# Antibody Fv design against the KARI C-terminal knotted domain

Target, the C-terminal knotted domain of ketol-acid reductoisomerase (NADP(+)), or KARI, from Natronomonas pharaonis: TFREETETDLFGEQAVLCGGVTSLVKTGYETLVDAGYSPEMAYFECLNELKLIVDLMYEGGNSEMWDSVSDTAEYGGLTRGDRIVDDHAREKMEEVLEEVQNGTFAREWISENQAGRPSYKQLRAAEKNHDIEAVGEDLRALFAWG

Starting antibody Fv: VH: QVQLQESGPGLVKPSETLSLTCTVSGFDVNTKQSHWVRQAPGKGLEWLGVIAKFGNTEYNTPFTSRLTISVDTSKNQFSLKLSSVTAADTAVYYCARSEYTQIVHWGQGTLVTVSS VL: EIVLTQSPDFQSVTPKEKVTITCRASQSVLSFLHWYQQKPDQSPKLLIKHAKYLESGIPSRFSGSGSGTDFTLTINSLEAEDAATYYCQQTLSWPYTFGQGTKLEIK

Structure prediction before any mutation:
Amino acid sequence: TFREETETDLFGEQAVLCGGVTSLVKTGYETLVDAGYSPEMAYFECLNELKLIVDLMYEGGNSEMWDSVSDTAEYGGLTRGDRIVDDHAREKMEEVLEEVQNGTFAREWISENQAGRPSYKQLRAAEKNHDIEAVGEDLRALFAWG
Amino acid sequence: QVQLQESGPGLVKPSETLSLTCTVSGFDVNTKQSHWVRQAPGKGLEWLGVIAKFGNTEYNTPFTSRLTISVDTSKNQFSLKLSSVTAADTAVYYCARSEYTQIVHWGQGTLVTVSS
Amino acid sequence: EIVLTQSPDFQSVTPKEKVTITCRASQSVLSFLHWYQQKPDQSPKLLIKHAKYLESGIPSRFSGSGSGTDFTLTINSLEAEDAATYYCQQTLSWPYTFGQGTKLEIK
């Protein structure tokens, strides 16, 4: 139905796709840089290599992806994934879905637009100024020919 | 609001160990990179070293044998020890904190004089 | 170790003029080059991060450009309060290094 498509689309983009994946990538990048690792390696490991993983999942599902990575990556992924996305994350995803379903998100967005989008502009500016953006710009320029 | 404050003796005798402590407020010390930078009178800034999250350290090359940076999470502090000091180590010492790799928050600095 | 060389070491300038300071790295630092301002008897203050991005609260008369090995800090329409020493710093690789500094004085 139209309602079903609309609500699942909003939830997916907020919790998993646009919002979820960018937050996960940034958190991984920050964890490595804060620990003293090079930003180049943090970018490659947390964002650049993500495309390979997603392509494998798209082509043959999670099974194909697990079959295609090293045993070390498989064991680590299978034992650490639920530690990162745990019951707390489930609770937050449920809250996000509820806000989509009950109109809370829509009312917030309408109010934001009526106010001239001050929070939206601040969040976009912060996103643009995240360190990973400068690193990515440099590295994407290096690979522009390949 | 993040604030950093250096403390320690302002006078140290040659061949002894210079010891400074930086007290951090507003955030936990162990969440970002914590740096020591010094500035000899009339000279430029010199990066000494860092202690990163989980205790990893990096030291500027001339100091690798004499410099130790450590953290005390229970007091929200990080520290510098520089052994076998000479007059060349007389400087204003700054503690500082990164947001990513760039240093954003600086202490006020403390002058340490190495003199007999 | 990556050496940063600033030019000039010293410059005496008139208010409202445009001032340009350069920083040259001994090898590429990509855009991991930051600019700091230090006024007399004060701690350094971050002005520009990653070559060209203005830190929050810094006046728009400051701007930065460059990547790789050649970087420029520009002060458009200098004000008296801009009298300070300016440092570039690279953070691409350990050890982090600073340029030797550029001192600006007001005529």
């Amino acid at each position: 139905t139209f309602r079903e498509e609309t609500e699942t689309d909003l939830f997916g983009e907020q919790a998993v796709l646009c919002g979820g994946v960018t937050s996960l990538v940034k958190t991984g990048y920050e964890t490595l840089v804060d620990a003293g690792y090079s930003p180049e390696m943090a970018y490659f490991e947390c964002l650049n290599e993500l495309k390979l993983i997603v392509d494998l999942m798209y082509e043959g599902g999670n099974s194909e992806m697990w079959d295609s990575v090293s045993d070390t990556a498989e064991y680590g992924g299978l034992t650490r994934g639920d530690r990162i996305v745990d019951d707390h994350a489930r609770e937050k995803m449920e809250e996000v879905l509820e806000e989509v379903q009950n109109g809370t998100f829509a009312r917030e967005w309408i109010s934001e637009n009526q106010a001239g989008r001050p929070s939206y502009k601040q969040l976009r500016a912060a996103e643009k100024n995240h360190d990973i953006e400068a690193v990515g710009e440099d590295l994407r320029a290096l690979f522009a020919w390949g | 609001q993040v604030q950093l404050q250096e403390s320690g003796p302002g006078l140290v005798k040659p061949s002894e160990t210079l010891s400074l402590t930086c007290t951090v407020s507003g955030f936990d010390v162990n969440t970002k990179q914590s740096h020591w930078v010094r500035q000899a009178p009339g000279k430029g800034l010199e990066w000494l070293g860092v202690i990163a999250k989980f205790g990893n350290t990096e030291y500027n090359t001339p100091f690798t044998s004499r410099l130790t940076i450590s953290v005390d999470t229970s007091k929200n502090q990080f520290s510098l020890k520089l052994s076998s000091v000479t007059a060349a180590d007389t400087a204003v010492y700054y503690c500082a904190r990164s947001e990513y790799t760039q240093i954003v928050h600086w202490g006020q600095g403390t002058l340490v004089t190495v003199s007999s | 170790e990556i050496v940063l060389t600033q030019s000039p070491d010293f410059q005496s300038v008139t208010p409202k003029e445009k001032v340009t300071i350069t920083c040259r790295a001994s090898q590429s630092v990509l855009s991991f080059l930051h600019w700091y301002q230090q006024k007399p008897d004060q701690s350094p203050k971050l002005l520009i991060k990653h070559a060209k991005y203005l830190e929050s609260g810094i006046p728009s008369r400051f701007s930065g450009s460059g990547s790789g090995t050649d970087f420029t800090l520009t002060i458009n329409s200098l004000e008296a309060e801009d009298a300070a020493t300016y440092y570039c710093q690279q953070t691409l690789s350990w050890p982090y290094t600073f340029g030797q500094g550029t001192k600006l004085e007001i005529k």

The site is acidic and mostly helical, spanning target Tyr29 to Glu40 and Lys128 to Leu142. Initially, heavy-chain CDR-H1 and CDR-H2 face target Val33 to Ala35, CDR-H3 reaches both stretches, and light-chain CDR-L1 and CDR-L2 lie mainly along target Asp131 to Asp138. Numbering is sequential along each chain and follows no antibody scheme.

All structures and binding outcomes here are computed, not measured. Each mutant is made from, and compared with, the best design so far, called the template.

## Mutant 1

Heavy-chain p.Lys53Met and p.Tyr100Leu accompany light-chain p.Ser93Glu. Heavy-chain Lys53 rests against target Asp34 and Ala35, and heavy-chain Tyr100 against target His130 and Asp131; the serine has no stable partner.

The combination is predicted to be tolerated, leaving the template unchanged. The methionine keeps the lysine's contacts and adds target Thr31, while the leucine meets target Glu30, Val33 and Asp131. Light-chain bonds to target Glu137 disappear, perhaps offsetting these gains.

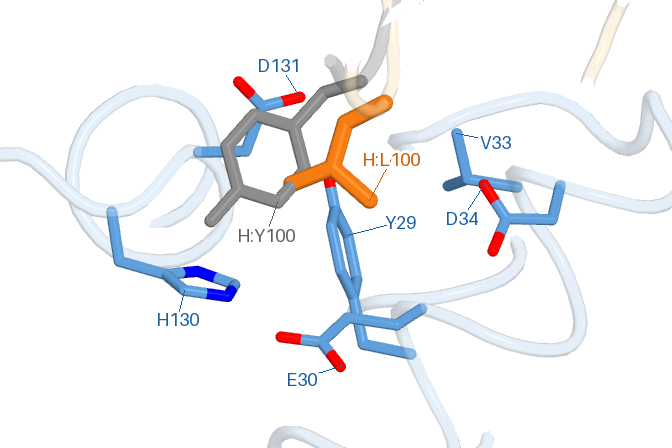
Heavy-chain p.Tyr100Leu, with the old side chain gray, the new one orange, and target residues including Glu30, Val33 and Asp131 blue. The close-ups each come from a single predicted structure, whose polar contacts are dashed; the text goes by what most predictions agree on, which may be fewer bonds.

## Mutant 2

Heavy-chain p.Lys32Asn replaces a lysine salt-bridged to target Asp34, and light-chain p.Phe32Met a ring lying against target Pro39 and Val135.

The pair is predicted to be damaging and is dropped. The neutral asparagine only grazes target Asp34, and the methionine retains just target Pro39. Either the lost charge pair or the reduced packing could be responsible.

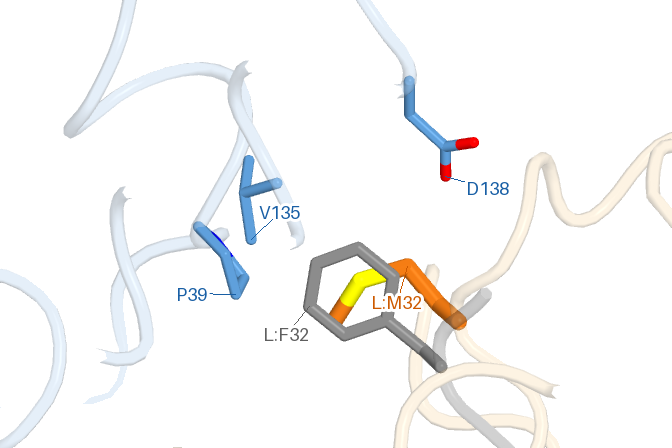
Light-chain p.Phe32Met beside target Pro39, Val135 and Asp138.

## Mutant 3

Heavy-chain p.Gln33Lys joins heavy-chain p.Tyr100Leu. The glutamine hydrogen-bonds to the backbone of target Val33, and the tyrosine contacts target His130 and Asp131.

Together they are predicted to be damaging, so the template stands. The lysine preserves the backbone bond and the leucine meets target Glu30 and Asp131. The cost may lie elsewhere: light-chain Ser31 loses a hydrogen bond to target Asp138, and heavy-chain Thr101 leaves target Pro39.

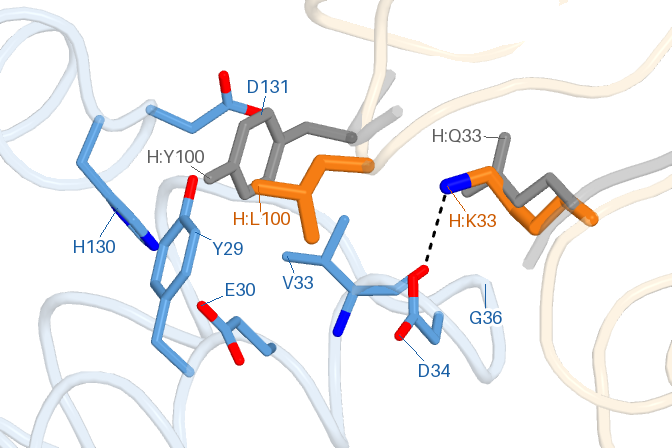
Heavy-chain p.Tyr100Leu and p.Gln33Lys near target Glu30, Val33, Asp34 and Asp131.

## Mutant 4

Heavy-chain p.Gln33His alters the glutamine bonded to target Val33, while light-chain p.Leu30His alters a leucine resting on target Asp138.

This mutant is predicted to be severely damaging and is discarded. The antibody cannot be placed reliably, so contacts offer no explanation.

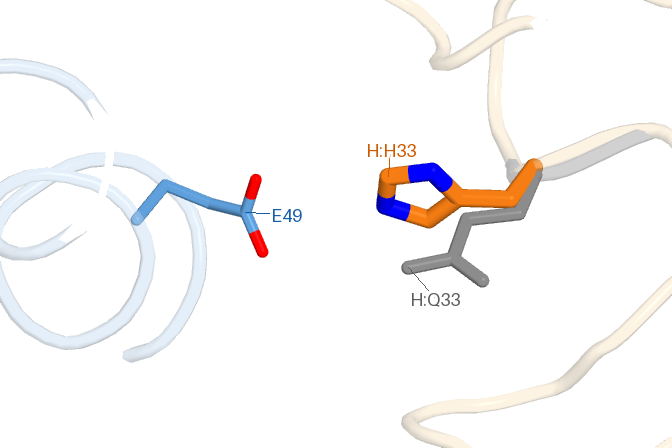
Heavy-chain p.Gln33His with target Glu49, the old binder superimposed on the new pose.

## Mutant 5

The substitutions are heavy-chain p.Lys53Tyr and light-chain p.Ser31Tyr. The lysine shares a backbone hydrogen bond with target Asp34, and the serine bonds to target Asp138 through both backbone and side chain.

The result is predicted to be highly damaging, and neither is kept. No trustworthy pose emerges. A bulky ring may not fit where the serine sits, but either tyrosine could be at fault.

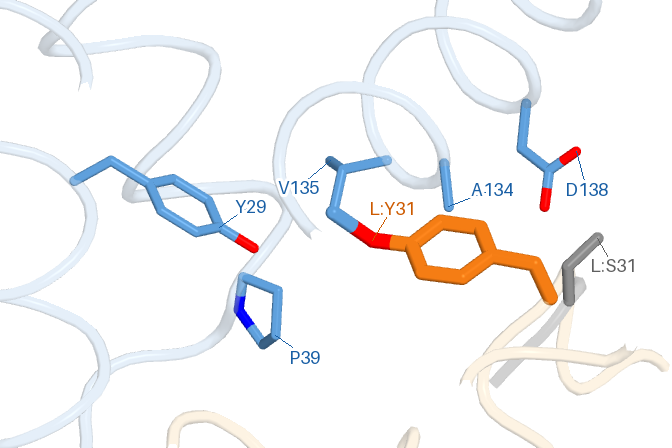
Light-chain p.Ser31Tyr with target Ala134, Val135 and Asp138.

## Mutant 6

Heavy-chain p.Gln33Lys and p.Lys53Met are combined with light-chain p.Phe32His. The outgoing residues contact, respectively, target Val33, target Asp34 and Ala35, and target Pro39 and Val135.

This set is predicted to be slightly advantageous and becomes the template. Both heavy-chain positions retain their contacts. The histidine stays on target Pro39 and trades target Val135 for a hydrogen bond to target Glu40, while light-chain Trp94 lets go of target Gly36. A ring that can both pack and donate a hydrogen bond plausibly suits this spot, although its effect is not isolated.

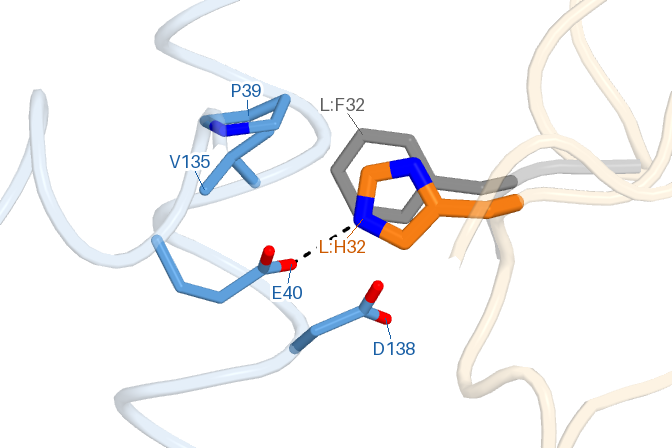
Light-chain p.Phe32His among target Pro39, Glu40, Val135 and Asp138.

## Mutant 7

The heavy chain receives p.Lys32Arg, p.Tyr100Leu and p.Gln102Ser. In this template the lysine pairs with target Asp34, the tyrosine contacts target Tyr29, His130 and Asp131, and the glutamine skims target Asp131.

The changes are predicted to be tolerated but are not adopted. Arginine maintains the salt bridge, suggesting that either positive side chain can serve. The leucine meets target Tyr29, Glu30, Val33 and Asp131, while the serine finds no lasting partner.

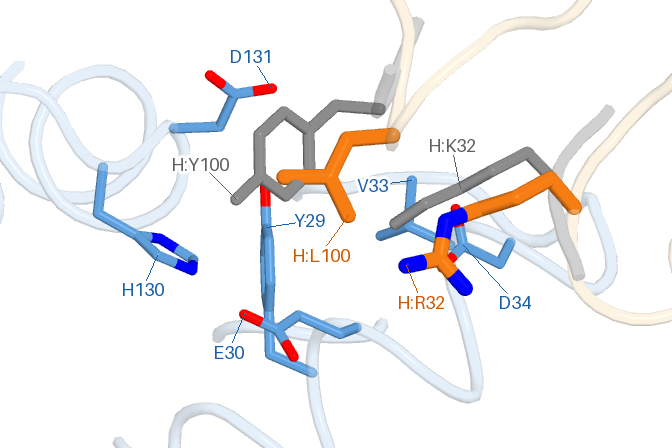
Heavy-chain p.Tyr100Leu and p.Lys32Arg near target Tyr29, Glu30, Val33, Asp34 and Asp131.

## Mutant 8

Heavy-chain p.Thr31Lys is paired with heavy-chain p.Tyr100Leu. The threonine only brushes target Asp34; the tyrosine lies against target Tyr29, His130 and Asp131.

Predicted to be advantageous, this mutant becomes the template. The lysine remains peripheral, though its charge may complement the acidic surface. The leucine contacts target Glu30, Val33 and Asp131, and heavy-chain Gln102 gains a hydrogen bond to target Asp131. Leucine is a natural packing partner for valine, but its mixed earlier results suggest that any benefit depends on the accompanying residues.

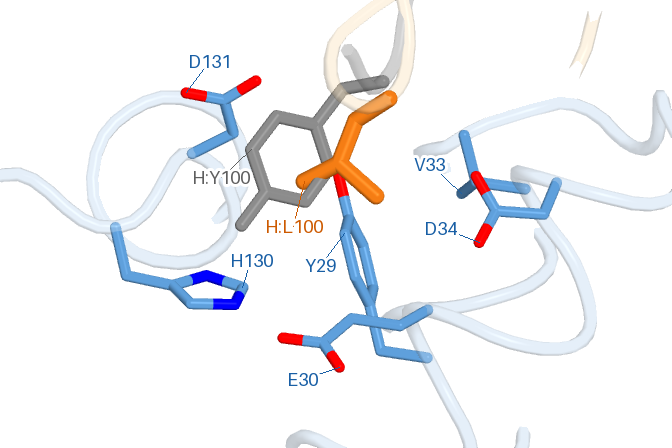
Heavy-chain p.Tyr100Leu beside target Glu30, Val33, His130 and Asp131.

## Mutant 9

Heavy-chain p.Asn30Gly, p.Glu58Gln and p.Val104Ala all affect residues without persistent target contacts.

They are predicted to be tolerated, and the template stays. The replacements do not engage the target either, which probably explains the neutral result.

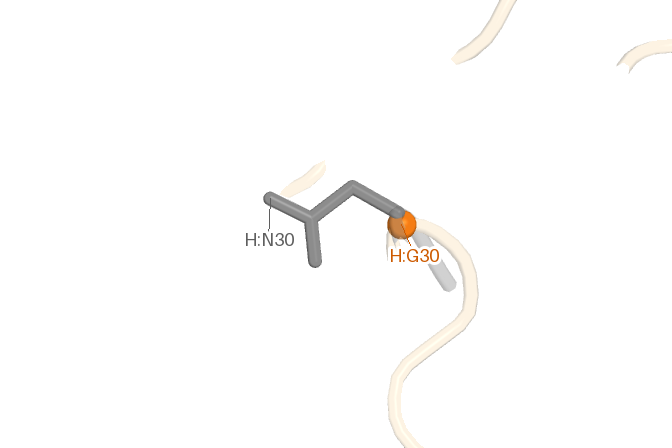
Heavy-chain p.Asn30Gly, with no target residue near enough to draw.

## Mutant 10

Heavy-chain p.Asn30Gly now comes with light-chain p.Trp94Tyr. The asparagine has no regular partner, and the tryptophan grazes target Gly36.

The pair is predicted to be tolerated and is not carried forward. The tyrosine is equally marginal, so ring size seems unimportant here. Heavy-chain Lys33 loses its bond to the backbone of target Val33 without evident cost.

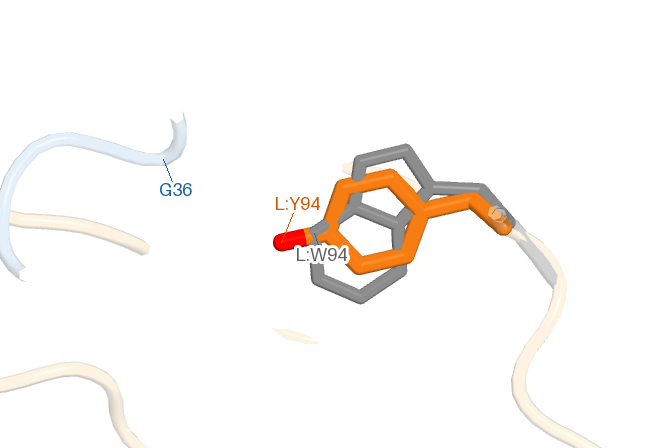
Light-chain p.Trp94Tyr next to target Gly36.

## Mutant 11

Heavy-chain p.Lys31Arg accompanies light-chain p.Ser31Tyr and p.Lys52Gly. Heavy-chain Lys31 brushes target Asp34, light-chain Ser31 hydrogen-bonds to target Asp138, and light-chain Lys52 forms a salt bridge with target Glu137.

The mutant is predicted to be severely damaging and is set aside. Its pose is too uncertain to interpret, although replacing the partners of adjacent target acids could plausibly loosen the light chain's hold.

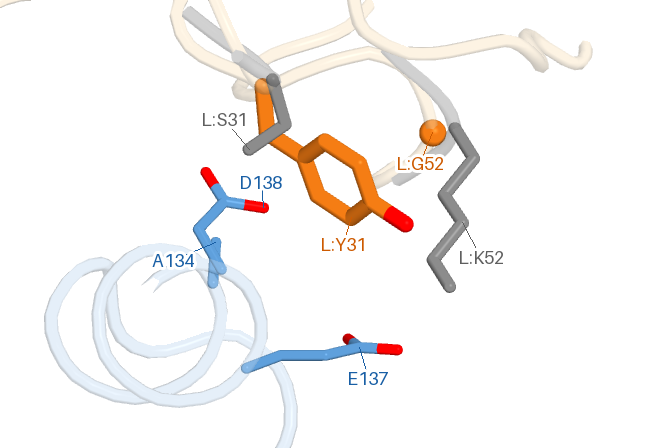
Light-chain p.Ser31Tyr and p.Lys52Gly with target Ala134, Glu137 and Asp138.

## Mutant 12

Heavy-chain p.Leu100Arg changes the residue against target Glu30, Val33 and Asp131, and light-chain p.His32Lys the one against target Pro39 and Glu40.

These substitutions are predicted to be highly damaging, and the template is retained. There is no dependable pose to inspect. Long cationic side chains may be poor substitutes for compact packing groups, even beside acids.

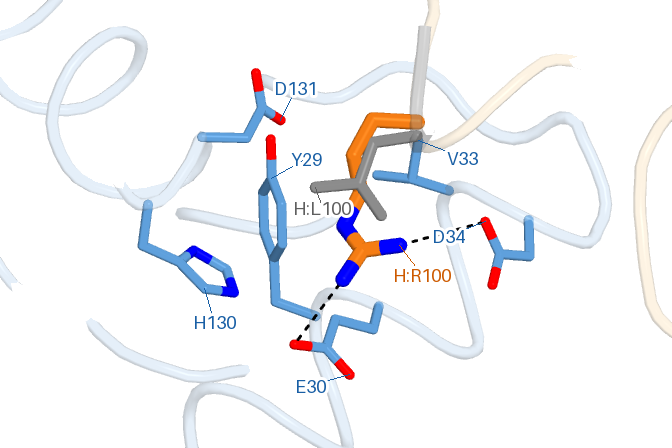
Heavy-chain p.Leu100Arg with target Glu30, Val33, Asp34 and Asp131.

## Mutant 13

Heavy-chain p.Ser98Ala and p.Gln102Ser join the light-chain reversion p.His32Phe. Heavy-chain Ser98 has no stable contact, the glutamine hydrogen-bonds to target Asp131, and the histidine to target Glu40.

The set is predicted to be damaging and is dropped. Both hydrogen bonds vanish, the phenylalanine rests on target Pro39 and Val135, and light-chain Lys49 loses its bonds to target Asn129 and Asp131. This fits a preference for histidine at light-chain position 32 without proving it.

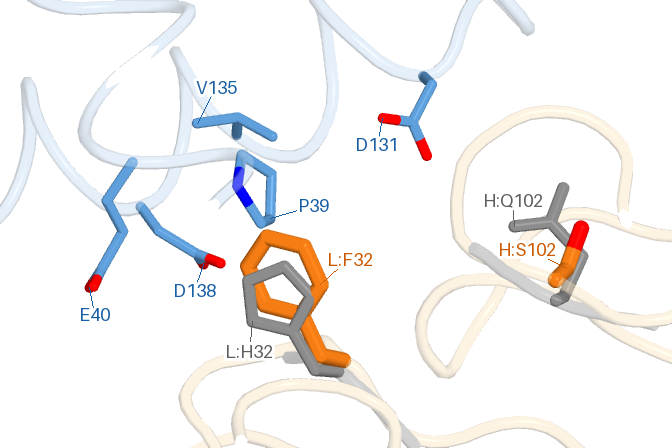
Light-chain p.His32Phe and heavy-chain p.Gln102Ser near target Pro39, Glu40, Asp131 and Val135.

## Mutant 14

Heavy-chain p.Gln102Ser replaces the glutamine bonded to target Asp131, and light-chain p.Leu92Phe a leucine that just reaches target Glu40.

The template stays, as this mutant is predicted to be tolerated without gain. Neither new residue holds a target contact. The glutamine's hydrogen bond therefore looks dispensable, unless the phenylalanine compensates for it.

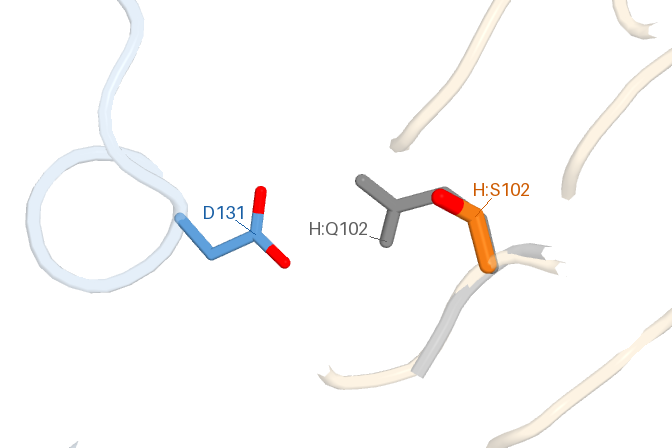
Heavy-chain p.Gln102Ser beside target Asp131.

## Mutant 15

Heavy-chain p.Phe54Leu is made with light-chain p.Ser31Asn. The phenylalanine covers target Ala35, and the serine hydrogen-bonds to target Asp138.

The pair is predicted to be severely damaging and is discarded. The leucine loses target Ala35. The asparagine merely leans on target Asp138, bonding instead to the backbone of target Ala134, and light-chain Lys49 and His50 release target Asp131. Even modest enlargement of the serine may displace the light chain, though the missing aromatic ring could also matter.

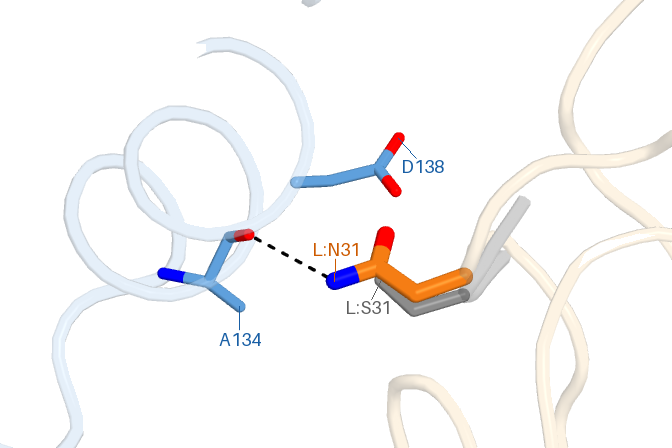
Light-chain p.Ser31Asn with target Ala134 and Asp138.

## Mutant 16

The light chain receives p.Leu92Phe and p.Tyr96Glu. The leucine skims target Glu40, and the tyrosine has no consistent target partner.

This mutant is predicted to be advantageous and becomes the template. The phenylalanine likewise only skims target Glu40, the glutamate makes no lasting contact, and heavy-chain Lys33 loses its bond to target Val33. Contacts do not explain the gain; an indirect effect on CDR-L3 shape or chain pairing is possible.

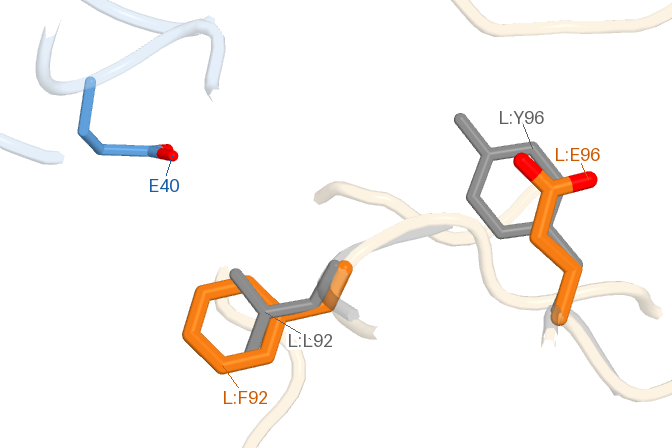
Light-chain p.Leu92Phe and p.Tyr96Glu with target Glu40.

## The resulting design

The best design overall is mutant 16: VH: QVQLQESGPGLVKPSETLSLTCTVSGFDVNKKKSHWVRQAPGKGLEWLGVIAMFGNTEYNTPFTSRLTISVDTSKNQFSLKLSSVTAADTAVYYCARSELTQIVHWGQGTLVTVSS VL: EIVLTQSPDFQSVTPKEKVTITCRASQSVLSHLHWYQQKPDQSPKLLIKHAKYLESGIPSRFSGSGSGTDFTLTINSLEAEDAATYYCQQTFSWPETFGQGTKLEIK

It carries heavy-chain p.Thr31Lys, p.Gln33Lys, p.Lys53Met and p.Tyr100Leu, with light-chain p.Phe32His, p.Leu92Phe and p.Tyr96Glu. Together these are predicted to be highly advantageous over the start, with moderate confidence in the modelled interface.

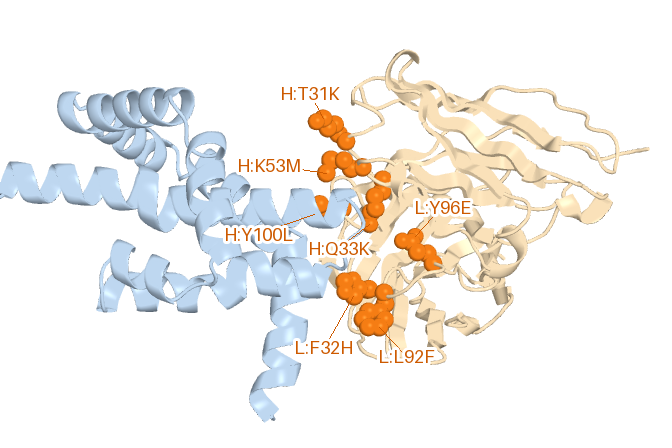
The whole final complex, with the target pale blue, the binder pale orange, and side chains that differ from the start as orange spheres.

## What the target wants from a binder

The predictions favor well-placed partners for the target's acids. Heavy-chain position 32 suits lysine or arginine opposite target Asp34. Light-chain Lys49 and His50 serve target Asp131, and light-chain Lys52 and Tyr53 serve target Glu137. Small, polar light-chain Ser31 holds target Asp138, while the polar ring of light-chain His32 spans target Pro39 and Glu40.

For packing, the favored design places hydrophobic heavy-chain Ala52, Met53 and Phe54 around target Ala35, and heavy-chain Leu100 against target Val33. Context matters: heavy-chain Lys33 and Leu100 together are predicted to be damaging in the starting design, yet both belong to the best one. Light-chain Phe92 and Glu96 are favored as a pair despite little direct contact.

The predictions argue most consistently against enlarging light-chain Ser31. They also discourage removing the salt bridges, shrinking heavy-chain Phe54, pairing histidines at heavy-chain position 33 and light-chain position 30, and putting long cations at heavy-chain position 100 and light-chain position 32. Every mutant combines substitutions, so each preference for a single position remains an inference.